The starting design is an antibody Fv, a paired VH and VL, and the model cannot place it with any confidence on its target, a KH domain-containing protein from Actinomycetota. Every structure and outcome here is a prediction, untested by experiment.

Target: MGDAEKVERLVGYLVTEIVERPSDVTVTMVKNRPRRVLAEVRAAKQDMGRLIGRRGRTANAIRTLAQLVCDDDWIVEIEFLD

Starting design: VH: QVQLVQSGAEVKKPGSSVKVSCKASGGIFSFQRASWVRQAPGQGLEWMGWILPINGRTNYAQKFQGRVIITADESSNTAYMELNSLKSEDTAVYYCAKTGFIFDSDGDFLGFDTGYIWGQGTMVTVSS VL: DIVLTQTPLSLPVSLGDQASISCRSSQSLLDSDGDNLLHWYLQKPGQSPKLLIYKASNRFSGVPDRFSGSGSGTDFTLKISRVEAEDLGVYFCSQDLGRPPVTFGAGTKLELK

Structure prediction before any mutation:
Amino acid sequence: MGDAEKVERLVGYLVTEIVERPSDVTVTMVKNRPRRVLAEVRAAKQDMGRLIGRRGRTANAIRTLAQLVCDDDWIVEIEFLD
Amino acid sequence: QVQLVQSGAEVKKPGSSVKVSCKASGGIFSFQRASWVRQAPGQGLEWMGWILPINGRTNYAQKFQGRVIITADESSNTAYMELNSLKSEDTAVYYCAKTGFIFDSDGDFLGFDTGYIWGQGTMVTVSS
Amino acid sequence: DIVLTQTPLSLPVSLGDQASISCRSSQSLLDSDGDNLLHWYLQKPGQSPKLLIYKASNRFSGVPDRFSGSGSGTDFTLKISRVEAEDLGVYFCSQDLGRPPVTFGAGTKLELK
Repeated sequence: MGDAEKVERLVGYLVTEIVERPSDVTVTMVKNRPRRVLAEVRAAKQDMGRLIGRRGRTANAIRTLAQLVCDDDWIVEIEFLD
Repeated sequence: QVQLVQSGAEVKKPGSSVKVSCKASGGIFSFQRASWVRQAPGQGLEWMGWILPINGRTNYAQKFQGRVIITADESSNTAYMELNSLKSEDTAVYYCAKTGFIFDSDGDFLGFDTGYIWGQGTMVTVSS
Repeated sequence: DIVLTQTPLSLPVSLGDQASISCRSSQSLLDSDGDNLLHWYLQKPGQSPKLLIYKASNRFSGVPDRFSGSGSGTDFTLKISRVEAEDLGVYFCSQDLGRPPVTFGAGTKLELK
């Protein structure tokens, strides 16, 4: 399983566990450079605060886990979009 | 929360090996470390190592380096610990453990930085 | 390795007493986010350990409010406001800074007088 696919699985799982409207969640993987991946996470507007969390802690926890599942030389980015 | 169910007790001879399984349910097996800790009779707790199942990376306590092999099977949500070259001193209860989910009082997800949620333990007896 | 020293090792009590257990770490357990990565477990006779308090002061789900944790850096305390029969057993503190090995205190046995 490639590192982008691992990120997609992790982010998809975590986001759908966190939000109130999981059916509105989409995760789009953008890969336009070697060893770099962007996950674009779309969710209901009402769920954005929950995904970001107080002082950004939830979003940062997701980013930290996403980086951990990749090989050390990957750059993993996650954007939360409504 | 995660629930961990381990394989049954085993009696082994010195020099042999044991492989203990730990099946996870109710959690996120692939993305959190599966850890192994043992407790000799009447003794304290001794960390053996962990695996992160999604990438297969392991860390072992120095005492067990070269004797312990920790593996994971994502398709069955099962971690395994194999201890080779068994000695009578390896007689212990072997526990698997994983961190749990953290939610604050408002229900916000805070991460996986709990302490351990433990399996029921597997007694391994090494005797001649 | 980070050494965790628990005191006392044995704590005889009567039901209804307040109990206090100390855990001292050889190194600071404070992480960069300001969290103390010190956890408390209870192991009842014949059972596996159960999580009581995570990150020094947070009660795990289902843990009664008579349990409380406090402390920061190197000195940590677990308190039980009114000991009940179900609270008897061995209490362990543990640290997990993300740098192996994970270590445990030697345990404190809470037992009836």

Residues marked VH or VL belong to the binder, numbered sequentially along each chain.

## Round 1

Is VH Phe31→Val, in CDR-H1, predicted to bind better or worse than the starting design?

Result: Worse. A smaller, branched side chain replaces an aromatic ring, but neither design settles into a reliable pose, so contacts cannot explain the drop.

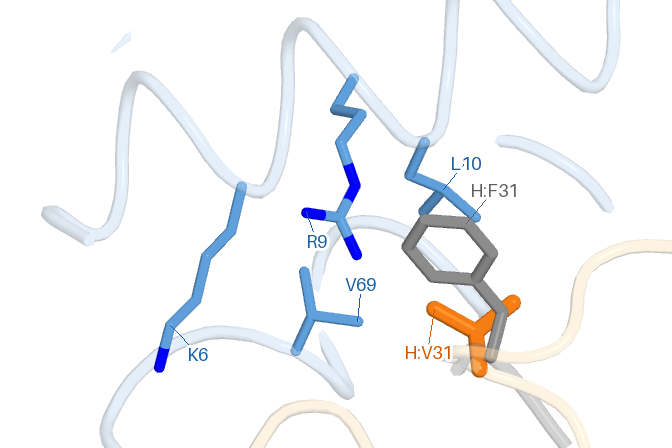
VH Phe31→Val near target Lys6, Arg9, Leu10 and Val69, with the old side chain gray, the new one orange and target residues blue. Throughout, dashed lines are the polar contacts of just the one model drawn; the text follows the consensus of the predictions, so the two can differ.

## Round 2

Does the modelled binder attach better after VH Ile28→Ser/Phe109→Leu?

Result: Yes, better, and this becomes the running best. A defined pose emerges, with VH Ser28 in CDR-H1 against target Tyr13. In CDR-H3, VH Leu109 rests on target Ile18, Thr58 and Ala61, its backbone hydrogen-bonding to Thr58. Smaller side chains may let the loops seat themselves, though we cannot credit either mutation alone.

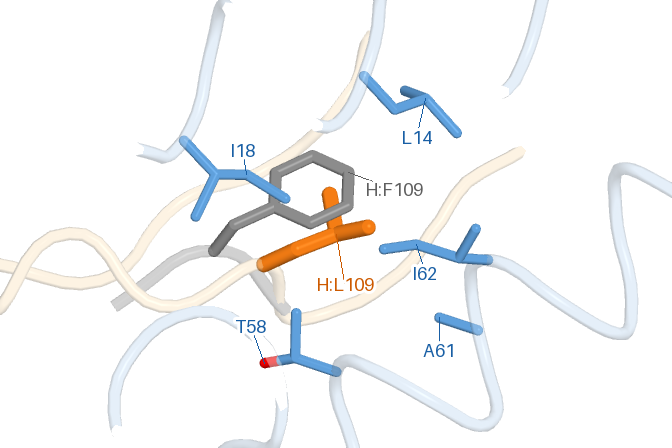
VH Phe109→Leu near target Leu14, Ile18, Thr58 and Ala61.

## Round 3

Should we worry about predicted binding with VH Ile54→Pro/Phe112→Trp?

Result: Yes, it is far worse, and the pose becomes uncertain. VH Ile54 in CDR-H2 had packed against target Lys6 and Val69, and VH Phe112 in CDR-H3 against target Ala61, Thr64 and Leu65. Proline may distort its loop, or tryptophan may crowd a snug site.

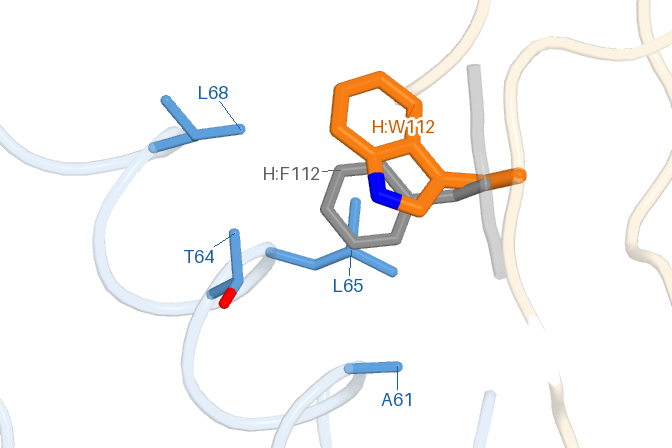
VH Phe112→Trp near target Ala61, Thr64, Leu65 and Leu68.

## Round 4

Is VH Ser28→Leu/Ile54→His a favourable change for computed binding?

Result: No, strongly unfavourable. No dependable pose remains. Leucine adds bulk where VH Ser28 met target Tyr13, while histidine brings a polar ring to the nonpolar contact with target Val69. Either could be responsible.

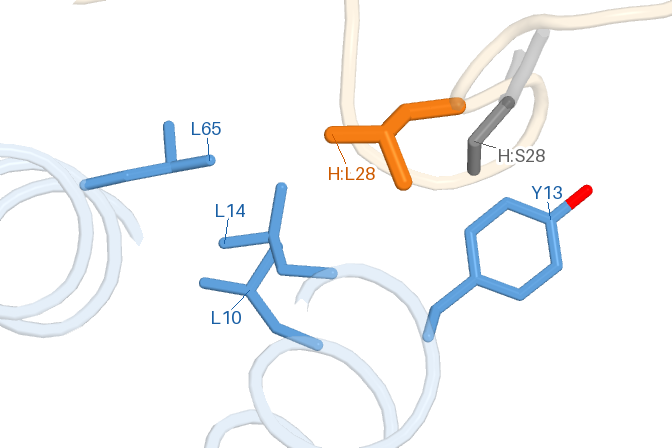
VH Ser28→Leu near target Leu10, Tyr13 and Leu14.

## Round 5

True or false: VH Ser30→Asp/Ile54→Asn is expected to outperform the running best?

Result: False, it falls far behind and cannot be placed reliably. VH Ser30 in CDR-H1 had hydrogen-bonded to target Arg9. Aspartate could in principle pair with that arginine, but any benefit may be masked by the polar replacement for VH Ile54.

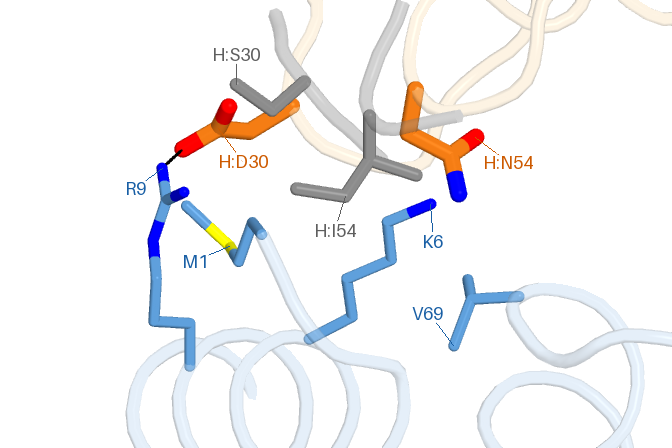
VH Ser30→Asp/Ile54→Asn near target Lys6, Arg9 and Val69.

## Round 6

Does VH Asn55→Phe leave predicted binding better or worse?

Result: Much worse, with no trustworthy pose. VH Asn55 in CDR-H2 had only grazed target Lys6, Leu68 and Val69. A light contact need not mean spare room: this spot may suit a small polar residue better than a large ring.

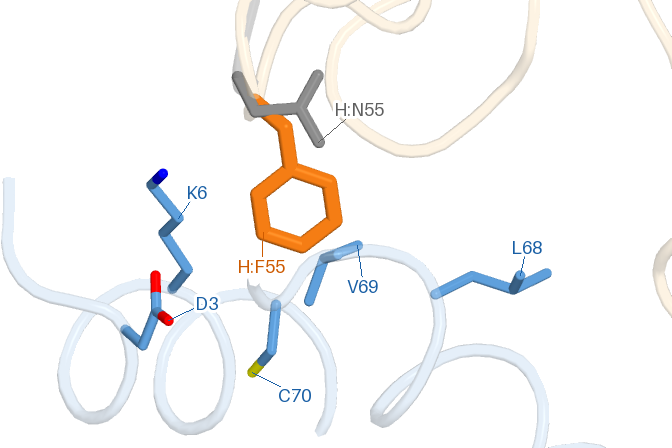
VH Asn55→Phe laid onto the earlier pose, near target Lys6, Leu68, Val69 and Cys70.

## Round 7

Is the binder expected to attach better after VH Asn55→Leu/Asp108→Leu?

Result: No, far less well, and its placement is unresolved. VH position 55 again turns hydrophobic. VH Asp108 in CDR-H3 had brushed target Arg50, Arg54 and Thr58, so leucine also removes a negative charge beside a positive patch. Both changes plausibly hurt.

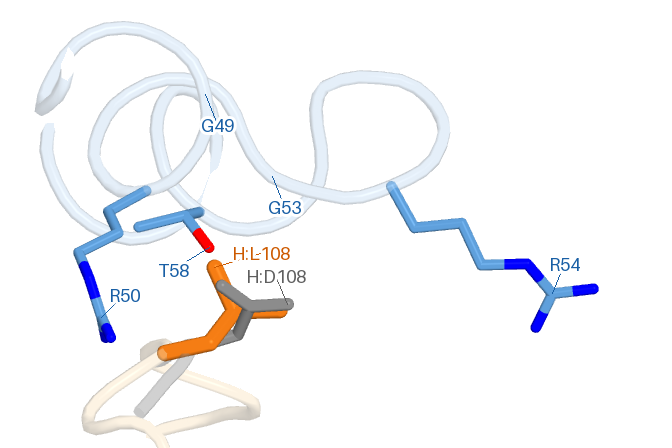
VH Asp108→Leu near target Arg50, Arg54 and Thr58.

## Round 8

Is there reason to fear for modelled binding with VH Arg33→Glu/Phe112→Val?

Result: Yes, it worsens sharply, and the pose is lost. VH Arg33 in CDR-H1 had no lasting target contact, so its charge reversal might act indirectly. Valine may underfill the space VH Phe112 occupied against target Ala61, Thr64 and Leu65. Neither replacement for that phenylalanine comes alone, so its importance remains an inference.

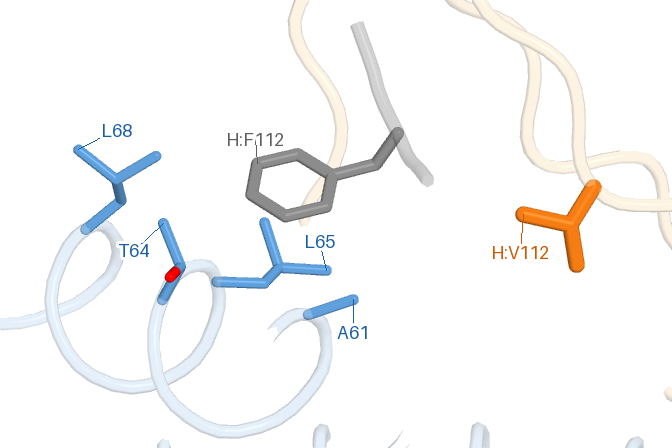
VH Phe112→Val laid onto the earlier pose, near target Ala61, Thr64 and Leu65.

## Round 9

Do the predictions count VH Gly27→Phe/Phe31→Tyr as favourable?

Result: No, very unfavourable, and no clear pose survives. VH Gly27 had just reached target Tyr13, while VH Phe31 lay against target Arg9, Leu10 and Tyr13. A ring replacing glycine may strain CDR-H1, or tyrosine's hydroxyl may fit poorly against this helix.

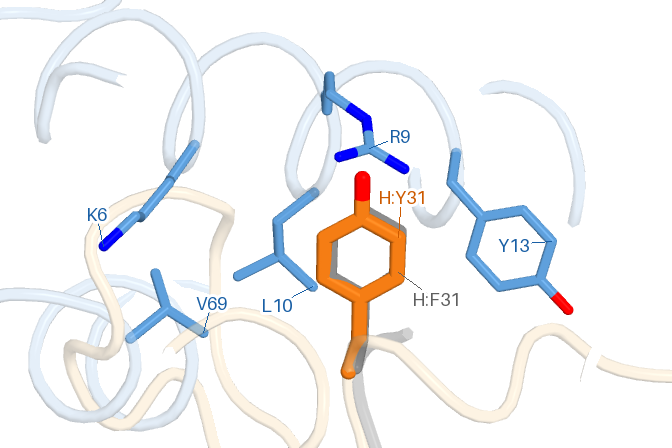
VH Phe31→Tyr laid onto the earlier pose, near target Arg9, Leu10 and Tyr13.

## Round 10

True or false: VH Ile54→Gln is predicted to beat the running best?

Result: False, it trails by a wide margin. This mutation alone unsettles the pose. Isoleucine's branched hydrocarbon probably suits target Val69 and the aliphatic stem of target Lys6 better than a polar amide does.

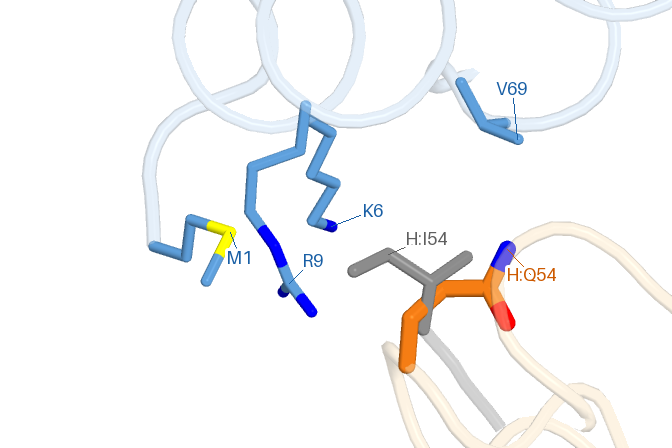
VH Ile54→Gln laid onto the earlier pose, near target Lys6 and Val69.

## Round 11

Is computed binding better or worse with VH Ile54→Asn by itself?

Result: Far worse, again without a credible pose. The shorter amide is no substitute for isoleucine against target Lys6 and Val69 either. This mutation could account for round 5 on its own, leaving VH Ser30→Asp unjudged.

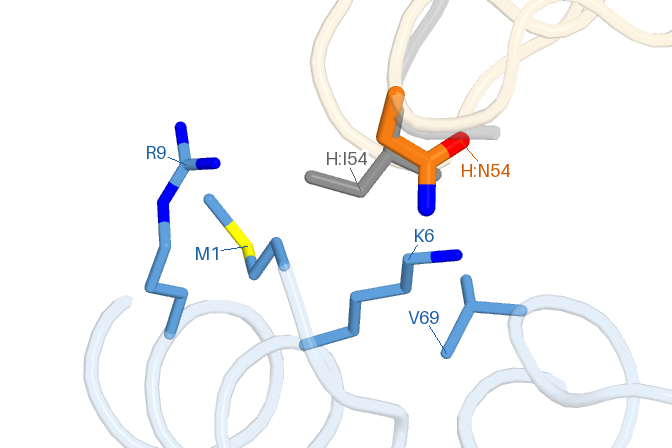
VH Ile54→Asn laid onto the earlier pose, near target Lys6 and Val69.

## Round 12

Does the modelled binder attach better after VH Gly107→Pro/VL Gly34→Trp?

Result: Yes, far better, and both mutations join the running best. VH Gly107 had skimmed target Ile18; proline instead packs against target Arg50 and may stiffen CDR-H3. VL Trp34 in CDR-L1, like the glycine before it, makes no steady target contact.

Elsewhere, VH Asn55 gains a hydrogen bond to the backbone of target Leu68, and VH Phe103 gains packing on target Tyr13 and Leu14, while VH Leu109 stops packing on target Thr58. The interface seems to resettle, and we cannot divide the credit between the mutations.

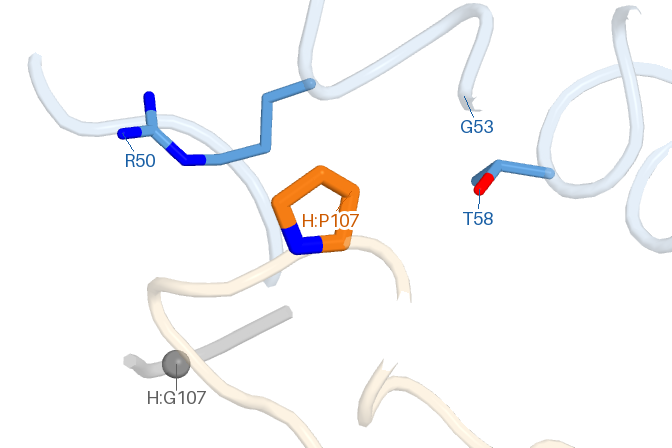
VH Gly107→Pro near target Arg50, Gly53 and Thr58, with the old binder laid onto the new pose.

## Round 13

Should VH Gly111→Val make us uneasy about predicted binding?

Result: No, it improves, and this variant becomes the running best. Neither residue holds a contact with the target, so the gain has no direct explanation. Valine may restrict the flexibility of CDR-H3.

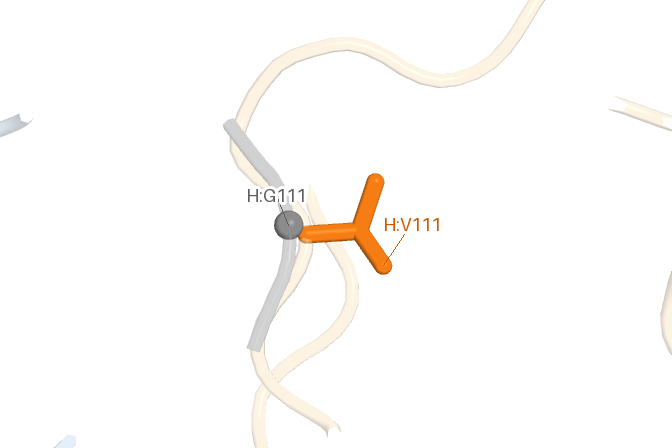
VH Gly111→Val, with no target residue close enough to be drawn.

## Round 14

Is VH Arg57→Lys/Tyr116→Asp expected to favour binding?

Result: No, it is strongly unfavourable. Yet VH Lys57 in CDR-H2 keeps arginine's hydrogen bond to the backbone of target Cys70 and its salt bridge with target Asp72. VH position 116 in CDR-H3 has no steady target contact either way, and VH Pro107 and Leu109 even gain backbone hydrogen bonds to target Thr58. The contacts do not explain the loss; perhaps the tyrosine supports the binder's own structure.

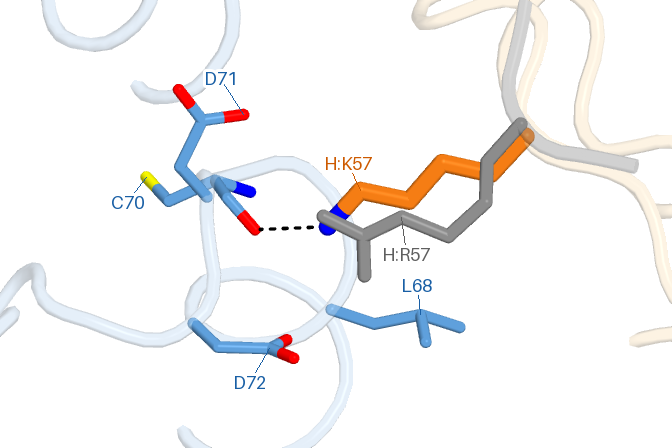
VH Arg57→Lys near target Cys70, Asp71 and Asp72.

## Round 15

True or false: VL Asp33→Asn, in CDR-L1, outperforms the running best in predicted binding?

Result: False, they roughly tie, and the running best stands. Both residues use their backbone to hydrogen-bond to target Arg57. Asparagine adds a bond to that arginine's backbone, which may offset the lost negative charge.

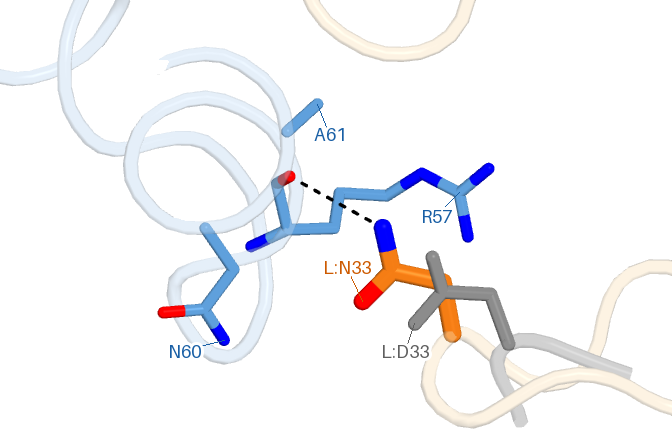
VL Asp33→Asn near target Arg57, Asn60 and Ala61.

## What the target wants

The overall best comes from round 13 and carries VH Ile28→Ser/Gly107→Pro/Phe109→Leu/Gly111→Val with VL Gly34→Trp. It has a confidently modelled interface and is predicted to bind far better than the start.

Final design: VH: QVQLVQSGAEVKKPGSSVKVSCKASGGSFSFQRASWVRQAPGQGLEWMGWILPINGRTNYAQKFQGRVIITADESSNTAYMELNSLKSEDTAVYYCAKTGFIFDSDPDLLVFDTGYIWGQGTMVTVSS VL: DIVLTQTPLSLPVSLGDQASISCRSSQSLLDSDWDNLLHWYLQKPGQSPKLLIYKASNRFSGVPDRFSGSGSGTDFTLKISRVEAEDLGVYFCSQDLGRPPVTFGAGTKLELK

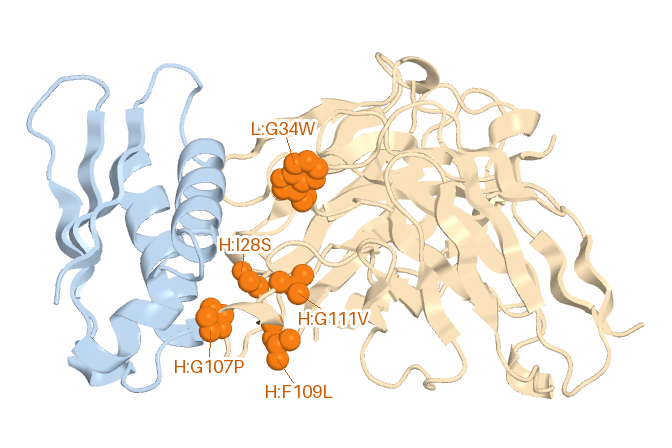
The whole final complex, target pale blue and binder pale orange, with side chains that differ from the start as orange spheres.

The predictions favour a nonpolar centre against the target's helices. VH Phe31 covers target Arg9, Leu10 and Tyr13; VH Phe101 covers target Tyr13, Leu14 and Leu65; and VH Phe103 covers target Tyr13, Glu17 and Ile18. Aliphatic VH Leu52 and Ile54 meet target Val69, with Ile54 the best-tested preference. Small VH Ser28 sits against target Tyr13, and VH Pro107 against target Arg50.

Around this centre they favour polar partners. Target Arg9 takes a hydrogen bond from VH Ser30 and a salt bridge from framework VH Glu74. VH Asn55 bonds to the backbone of target Leu68, and VH Arg57 engages the target's loop at Cys70 and Asp72. Target Arg57 pairs with VL Asp35 and the backbone of VL position 33, where aspartate or asparagine serves.

They argue against polar replacements for VH Ile54, large hydrophobic residues at VH position 55 and, less certainly, resizing VH Phe112 or adding bulk to CDR-H1.